# Editing a nanobody against TonB

The target is the energy transducer TonB from Rhodanobacteraceae.

Target sequence: MSVAATPTPPAPPAAPVDIAPSQDISYNNRQPPRYPISAVRQHQQGTVYLLVLVSPDGSVQDVKVDQSSGYRDLDRAAIEAARKWKFNPGSQDGKPVGGWVKVPVQFKLSDLGF

Starting nanobody, numbered sequentially rather than by an antibody scheme: EVQLVESGGGLVQPGGSLRLSCAASGVDLSGADAGWFRQAPGKGREFVATHEWSGGEWRTNYADSVKGRFTISRDNAGNSVYLQMNSLRAEDTAVYYCLFDYPFGDGSNPPGNYWGQGTQVTVSS

The two are predicted to dock like this:
């Protein structure tokens, strides 16, 4: 499973701060999402788009599903993984800033040999 | 250093039986959902049997092609999962892989999927 940092500006968060969408918001978490055995059994694949609230220190404050994969188990696995990630925060006037970022999380059975 | 090692494969005649074993080390089976998958030559890997915690109980699932012939079982004390395969058919010829799906980490075991390296089953006259 791979995670791509392709942020899309979300609806305004509780703290209205923009994070510049770029590859500079990176995945410091080296642990990929777990692929649930129930999803493997049922041949379920797809992409979960998460809205991740990143603090100015790069930690994850909150995770929401923006677009479901269509499968509850995949969505939950994506959320579970994202809560452990560490991001590079955005920058405004040279200062680190947090905000919402849209993160796609792809589940492909081909990554498991299917 | 999680390792899953499958054994018990081999050559068997149609109608025969085999018992596959999957022994785990470095991870505790009691905390995992477990399953068997197989891959026939030139085909993708497919589901065979699982033993999953769902809805507050352990549940067993089988692919339609093996129902009534295959039985998954687990031995938590021996840290192992088994697949009893009866009434084998040529179509059952494949490399069989075990999977442990460990949804929670503990101090020693991170969450994740752990796959074995596979054991060959060949059903031939």
């Amino acid at each position: 499973m791979s995670v791509a940092a392709t942020p899309t500006p979300p609806a305004p968060p509780a703290a209205p701060v923009d994070i510049a969408p770029s590859q500079d918001i990176s995945y410091n978490n080296r642990q990929p999402p777990r692929y649930p055995i129930s999803a493997v059994r049922q041949h379920q694949q797809g992409t979960v788009y998460l809205l991740v609230l990143v603090s100015p220190d790069g930690s994850v404050q909150d995770v929401k599903v923006d677009q479901s994969s269509g499968y509850r188990d995949l969505d939950r696995a994506a959320i579970e993984a994202a809560r452990k990630w560490k991001f590079n925060p955005g920058s405004q006037d040279g200062k680190p800033v947090g905000g919402w970022v849209k993160v796609p999380v792809q589940f492909k059975l081909s990554d498991l040999g299917f | 250093e999680v390792q899953l090692v499958e054994s018990g494969g081999g050559l068997v005649q149609p109608g025969g039986s085999l018992r596959l074993s999957c022994a785990a080390s470095g991870v505790d089976l009691s905390g995992a959902d477990a399953g068997w998958f197989r891959q026939a030559p030139g085909k993708g890997r497919e589901f065979v049997a699982t033993h999953e915690w769902s809805g507050g109980e352990w549940r067993t699932n089988y692919a339609d092609s093996v129902k009534g012939r295959f039985t998954i079982s687990r031995d938590n004390a021996g840290n192992s999962v088994y697949l009893q395969m009866n009434s084998l058919r040529a179509e059952d010829t494949a490399v069989y892989y075990c999977l442990f799906d460990y949804p929670f980490g503990d101090g020693s075991n991170p969450p994740g999927n752990y796959w074995g390296q596979g054991t060959q089953v060949t059903v031939s006259s």

All the structures and binding effects here are computed predictions, and nothing has been measured.

1. We begin with N113Y, in the binder's CDR3 loop. The asparagine rests against target Y35 and hydrogen-bonds to its backbone. The mutant is predicted to bind far worse than the starting design, which remains our baseline. It cannot be placed reliably on TonB, so we can only infer a reason: tyrosine is probably too large to reproduce the small amide's backbone bond.

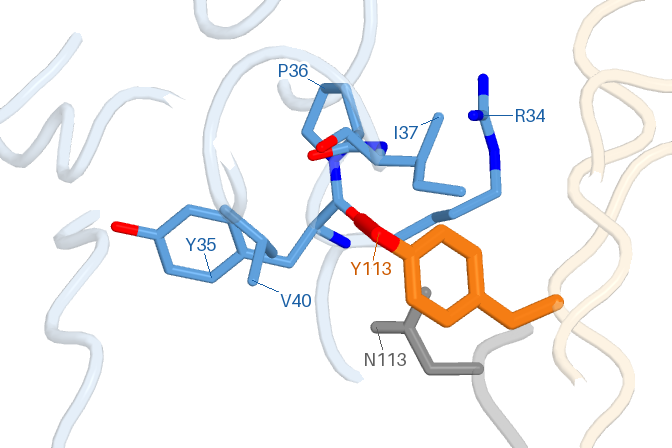
N113Y near target R34, Y35, P36, I37 and V40, with the old side chain gray, the new one orange and the target's residues blue. Throughout, dashed lines are the polar contacts of just the one model drawn; the text follows the consensus of the predictions, so the two can differ.

2. This mutant combines E52L in CDR2 with N113F. Binder E52 lies against target I37 and S38 and forms a salt bridge with R41, while N113 holds the backbone of target Y35. The predicted effect is strongly negative, and we keep neither edit. No trustworthy arrangement of the complex emerges. Both edits replace a polar partner with a hydrophobic group, and either could be responsible.

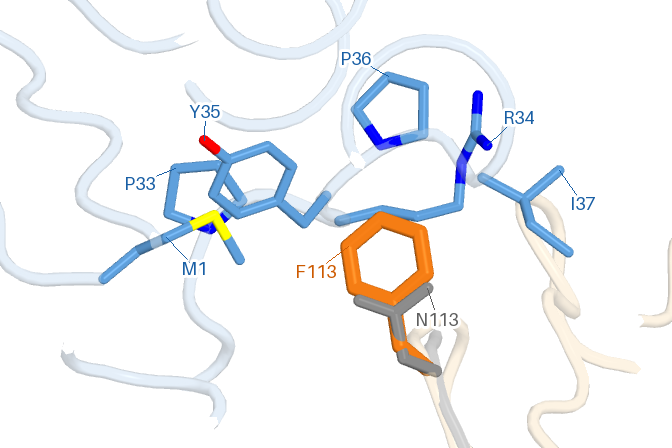
N113F, overlaid on the baseline pose, with target residues including R34, Y35 and P36.

3. Now consider P103F in CDR3, where the proline leans on target R34. This edit is predicted to diminish binding, so the baseline stands. The mutant's position on the target is uncertain, but a broad, rigid aromatic ring may be awkward to accommodate beside the arginine.

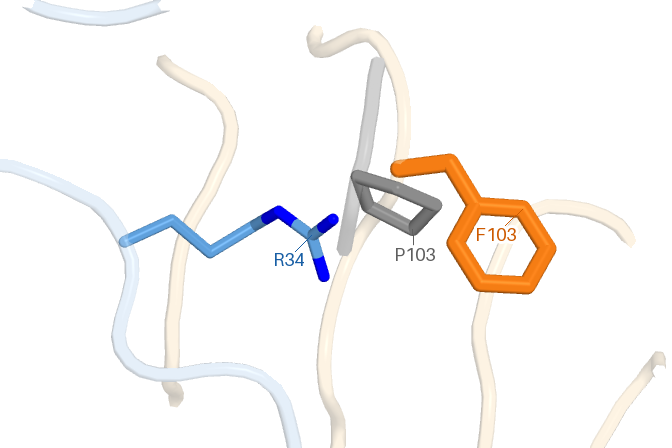
P103F beside target R34.

4. G112D adds an acidic side chain to CDR3, at a glycine that only grazes target R34. The mutant is predicted to bind better and becomes the baseline. The aspartate also makes little contact with R34, but neighboring binder N113 now packs against that arginine instead of Y35, keeping its backbone hydrogen bond. Longer-range charge attraction or a small adjustment of the loop could explain the gain.

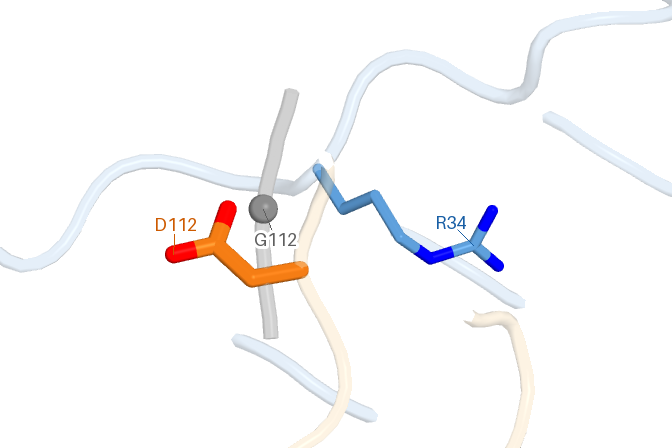
G112D shown with target R34.

5. D101E lengthens a CDR3 side chain by one carbon. The aspartate nestles against target R34, P36 and I37, forming a salt bridge to R34 and a hydrogen bond to the I37 backbone. The edit is predicted to destabilize the complex greatly, and we drop it. There is no dependable pose to inspect. Since the charge is unchanged, the likely problem is reach: the carboxylate may need to sit exactly where aspartate puts it.

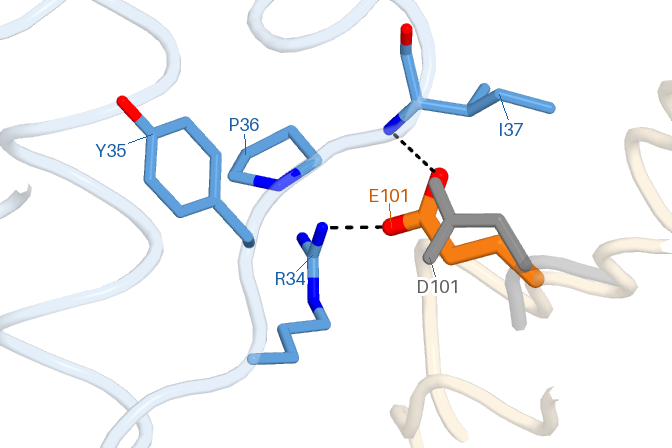
D101E among target R34, Y35, P36 and I37.

6. Here E52Y comes with P103Q. The glutamate pairs with target R41, whereas the proline now just brushes target R34 and E80. This mutant is predicted to bind much worse, leaving the baseline as it is. Its contacts cannot be assigned with confidence. Losing the salt bridge is a plausible cause, although this pair does not separate that loss from the glutamine's effect.

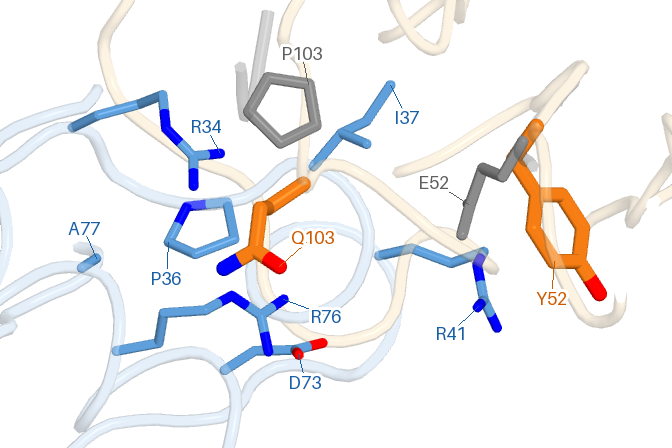
E52Y and P103Q, superimposed on the baseline pose, with target residues including R34, I37 and R41.

7. Take A34M in CDR1 together with N113W. Binder A34 scarcely reaches target I37, and N113 lies against target R34 while bonding to the Y35 backbone. The predicted effect is negative, and both edits are set aside. The binder shifts: methionine still hardly meets I37, and tryptophan finds no consistent partner. Binder R45 gains contact with target G113, while binder D101 loses its packing against R34. The missing asparagine bond may matter most, but methionine could also disturb the fit.

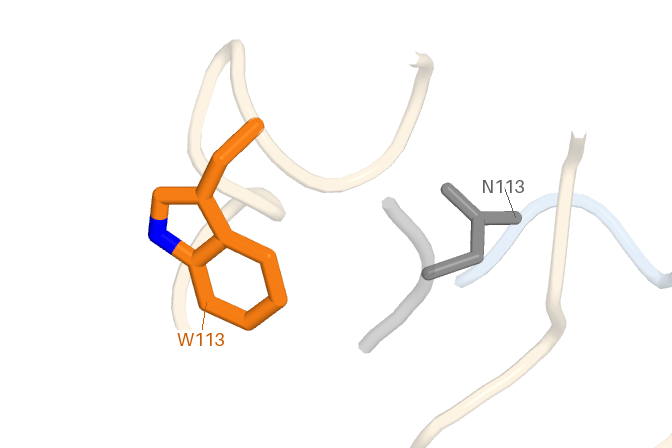
N113W, with the old binder laid onto the new pose and no target residue near enough to draw.

8. D101G removes the side chain that links target R34 to the backbone of I37. The edit is predicted to diminish binding sharply, so aspartate stays. We get no convincing placement of the mutant. Glycine can supply neither the salt bridge nor the side-chain hydrogen bond, and it may loosen CDR3 as well.

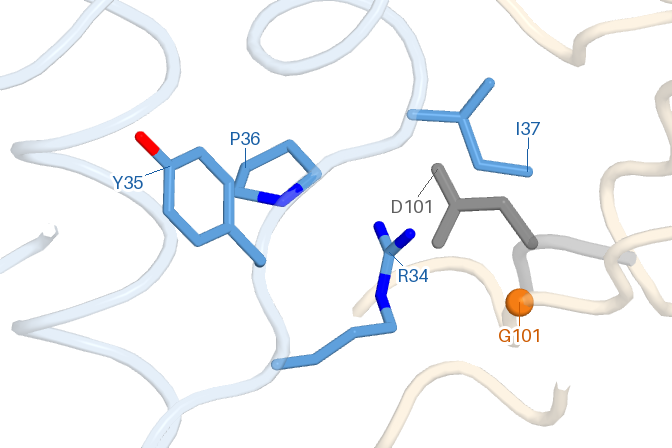
D101G alongside the target stretch from R34 to I37.

9. E52R and D112W each replace an acid, the first paired with target R41 and the second at the fringe of target R34. Together they are predicted to destabilize the complex severely, and neither is carried forward. The binding geometry is unresolved. An arginine facing R41 would be expected to turn attraction into repulsion, though losing D112 may contribute too.

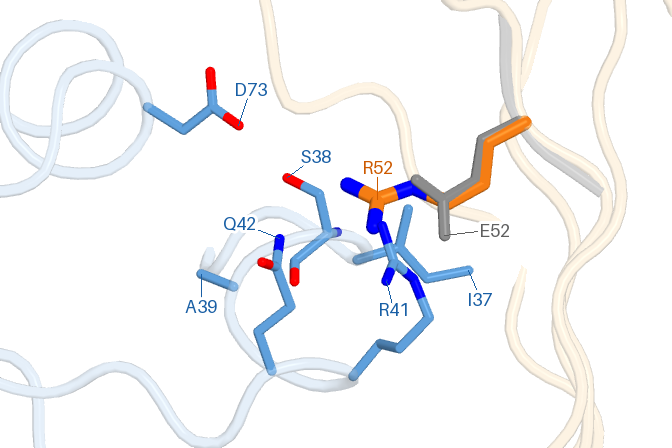
E52R, placed on the baseline pose, with target residues including I37, S38 and R41.

10. We turn to D33L in CDR1, paired with D112K. Binder D33 sits against target I37, and D112 only skims target R34. The mutant is predicted to bind far worse and is discarded. Without a reliable structure, the explanation stays open. Leucine might seem a natural neighbor for isoleucine, yet its shape may not fit here, and lysine brings a positive charge toward R34.

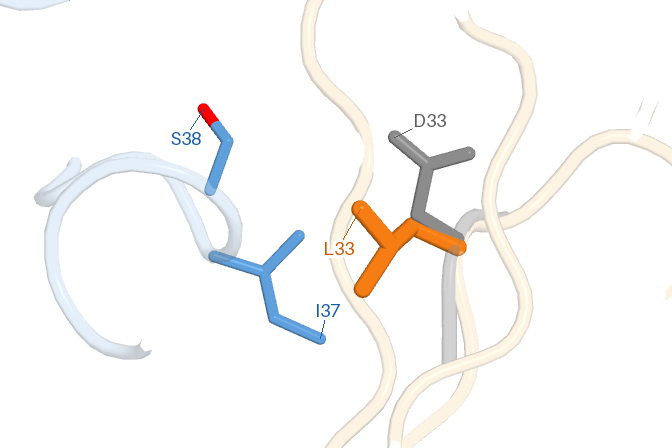
D33L, overlaid on the baseline pose, near target I37 and S38.

11. D33T changes that same neighbor of target I37 on its own. The predicted effect is large and negative, so we retain D33. The mutant has no well-defined pose, and simple contact with I37 does not explain such sensitivity. Perhaps aspartate helps organize the binder's loops, or its charge suits a surface flanked by arginines.

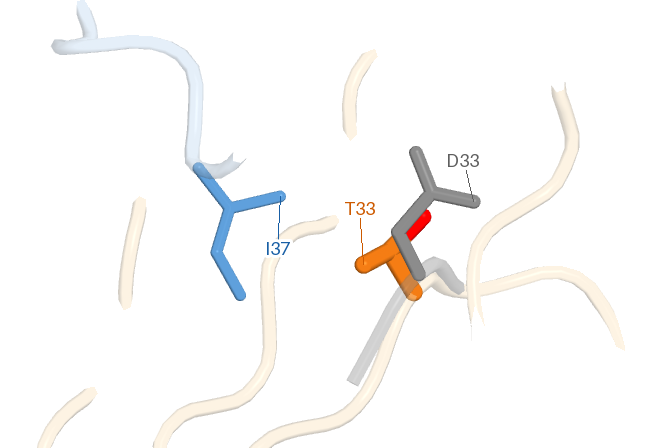
D33T next to target I37.

12. With E52V, a short, branched hydrophobic residue replaces the glutamate that touches target I37 and S38 and pairs with R41. This is predicted to diminish binding greatly, and the baseline holds. The new contacts are uncertain, but we now see that an edit at position 52 is enough by itself. The probable cost is the loss of an acid able to reach R41.

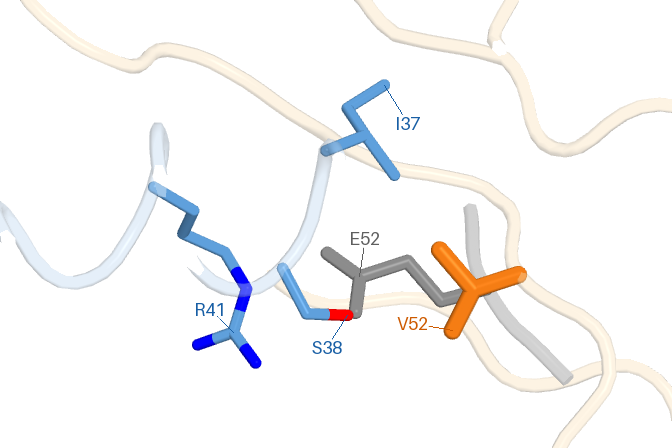
E52V with target I37, S38 and R41.

13. This mutant carries P103R and D112G, which restores the original glycine. Both old residues make only glancing contact with target R34, as the proline also does with target E80. The mutant is predicted to bind about as well as the baseline, which we keep. The new arginine packs against R34, glycine stays peripheral, and binder N113 regains its packing with target Y35. Since aspartate was earlier favored over glycine, a benefit from P103R may be offsetting its removal.

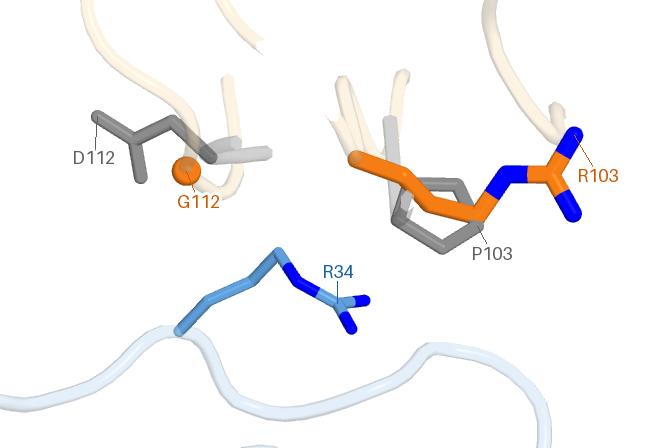
P103R and D112G around target R34.

14. Y102G and P103K alter adjacent CDR3 residues, both of which lie at the very edge of contact with target R34. The pair is predicted to boost binding, giving us a new baseline. Lysine settles against R34, while glycine remains marginal. Elsewhere, binder R45 recovers a hydrogen bond to the backbone of target L112, binder P111 meets target E80, and N113 packs against target Y35 again. Lysine and arginine share a charge, so the gain more likely reflects packing and loop shape than attraction between them. Neither edit can take the credit alone.

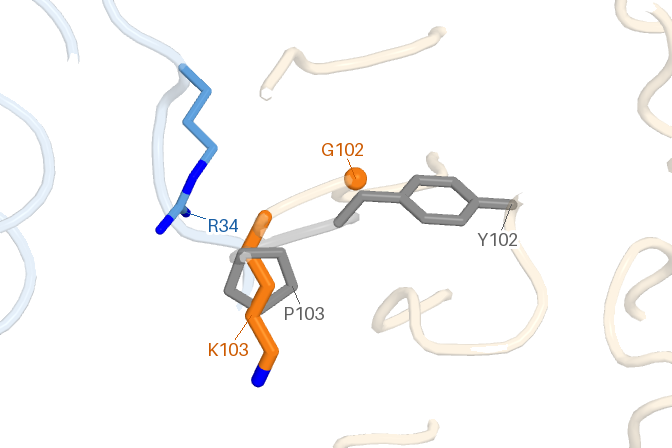
Y102G and P103K beside target R34.

15. Next come L99M and G102K, both in CDR3. The leucine presses against target I37, and the glycine has little to do with nearby target R34. These edits are predicted to stabilize the complex, and both enter the baseline. Methionine keeps the I37 contact and lysine hardly engages R34, so the contacts offer no clear explanation. A flexible methionine may fit I37 more closely, or lysine may steady the loop compared with glycine.

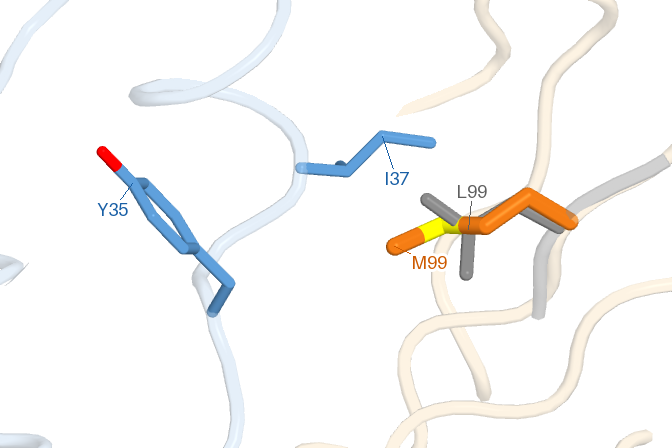
L99M near target Y35 and I37.

16. D101R reverses the charge of the residue that pairs with target R34 and bonds to the I37 backbone. The mutant is predicted to bind much worse, and we leave it behind. How it would sit on TonB is unclear. Arginine probably repels R34, crowds the site and cannot accept the hydrogen bond that aspartate does.

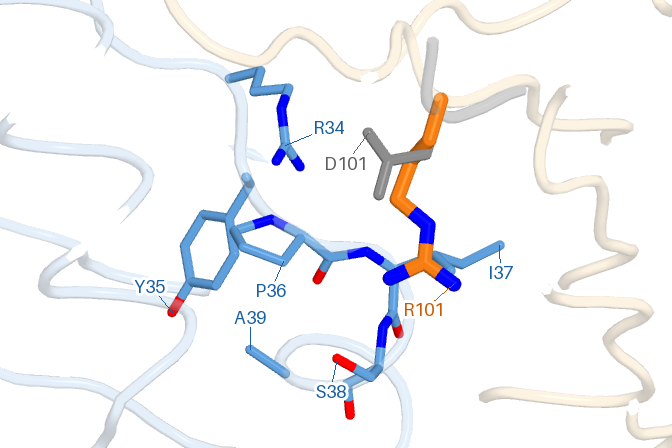
D101R, superimposed on the baseline pose, along target residues R34 through A39.

17. D101V puts a compact, nonpolar side chain in place of the aspartate lying against target R34, P36 and I37. The predicted effect is strongly negative, and the baseline is unchanged. No credible pose is available here. Hydrophobic contact with P36 and I37, if valine makes any, apparently cannot substitute for the carboxylate's polar bonds.

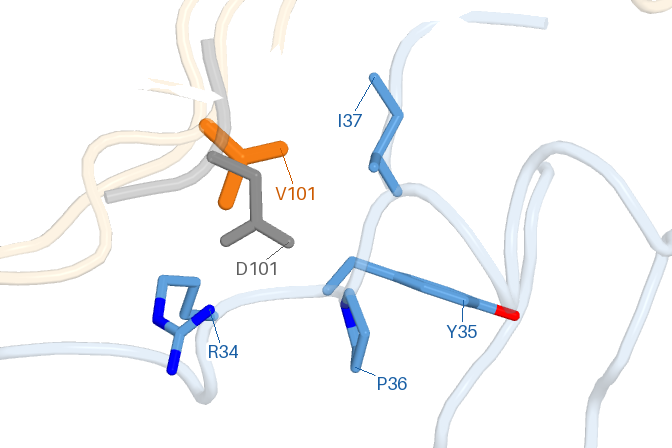
D101V facing target R34, Y35, P36 and I37.

18. E52W and D101E change the binder's salt-bridge partners for target R41 and R34, respectively. The combination is predicted to destabilize the complex greatly and is not kept. Its interface cannot be described reliably. D101E alone had a similarly large effect on an earlier baseline, so we learn little about tryptophan itself, although it cannot preserve the salt bridge to R41.

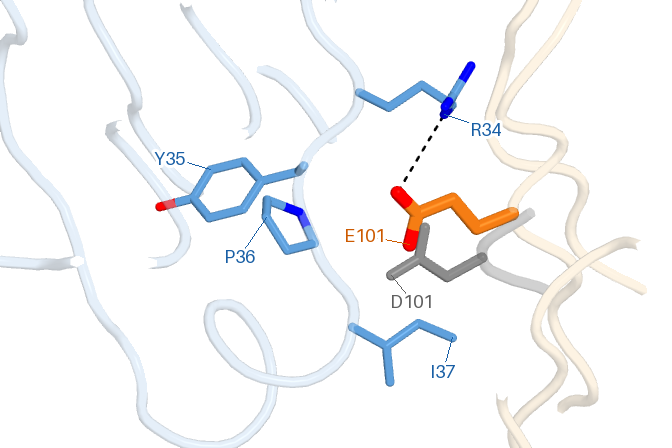
D101E shown against target residues R34 through I37.

19. Now E52Y appears alone, replacing the glutamate that rests on target I37 and S38 and bridges to R41. It is predicted to bind far worse, so E52 remains. The tyrosine makes no lasting contact with TonB, and binder T50 loses its packing against I37. As with valine, the likely cause is the missing charge pair, which may also help seat the neighboring residues.

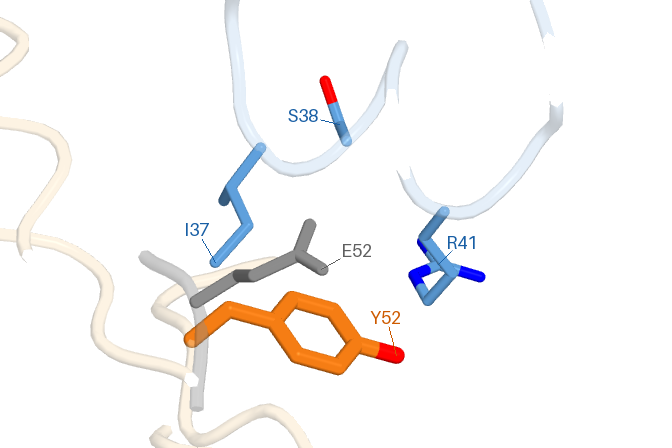
E52Y near target I37, S38 and R41.

The best design overall is mutant 15, which differs from the start by L99M, Y102K, P103K and G112D. It is predicted to bind far better than the starting nanobody, and its interface is modelled with confidence.

Final sequence: EVQLVESGGGLVQPGGSLRLSCAASGVDLSGADAGWFRQAPGKGREFVATHEWSGGEWRTNYADSVKGRFTISRDNAGNSVYLQMNSLRAEDTAVYYCMFDKKFGDGSNPPDNYWGQGTQVTVSS

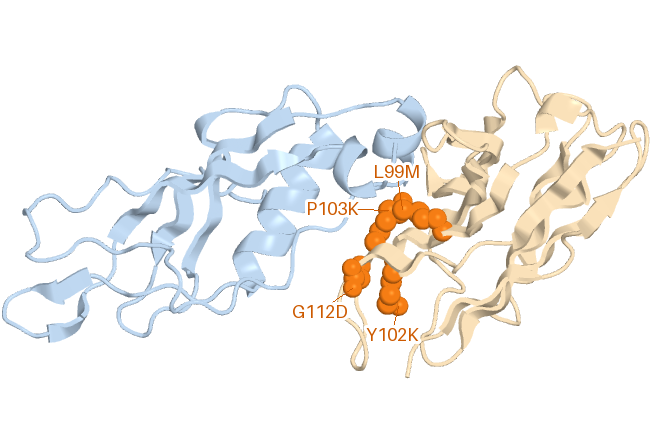
The whole final complex, with TonB pale blue, the binder pale orange and the side chains that differ from the start as orange spheres.

So what does this target want? Above all, the predictions favor well-placed acids facing its arginines. Binder D101 pairs with target R34 and bonds to the I37 backbone, and even glutamate is a poor substitute. Binder E52 pairs with target R41. The predictions also favor keeping binder D33, for less obvious reasons, and the small amide of N113 at the backbone of target Y35.

Hydrophobic packing accompanies these polar bonds. Binder F37, T50 and M99 gather around target I37, while binder F37, R45 and W115 meet target F114, and R45 also bonds to the nearby target backbone. Of these positions only 99 was edited, so the others' importance is inferred from the modelled structure.

The room for predicted improvement lies in CDR3: aspartate at 112, a long, flexible side chain at 103, and methionine at 99 with lysine at 102. Only the aspartate's benefit was isolated. The predictions argue against aromatic rings at 113, phenylalanine at 103, and trading away the acids at 33, 52 or 101.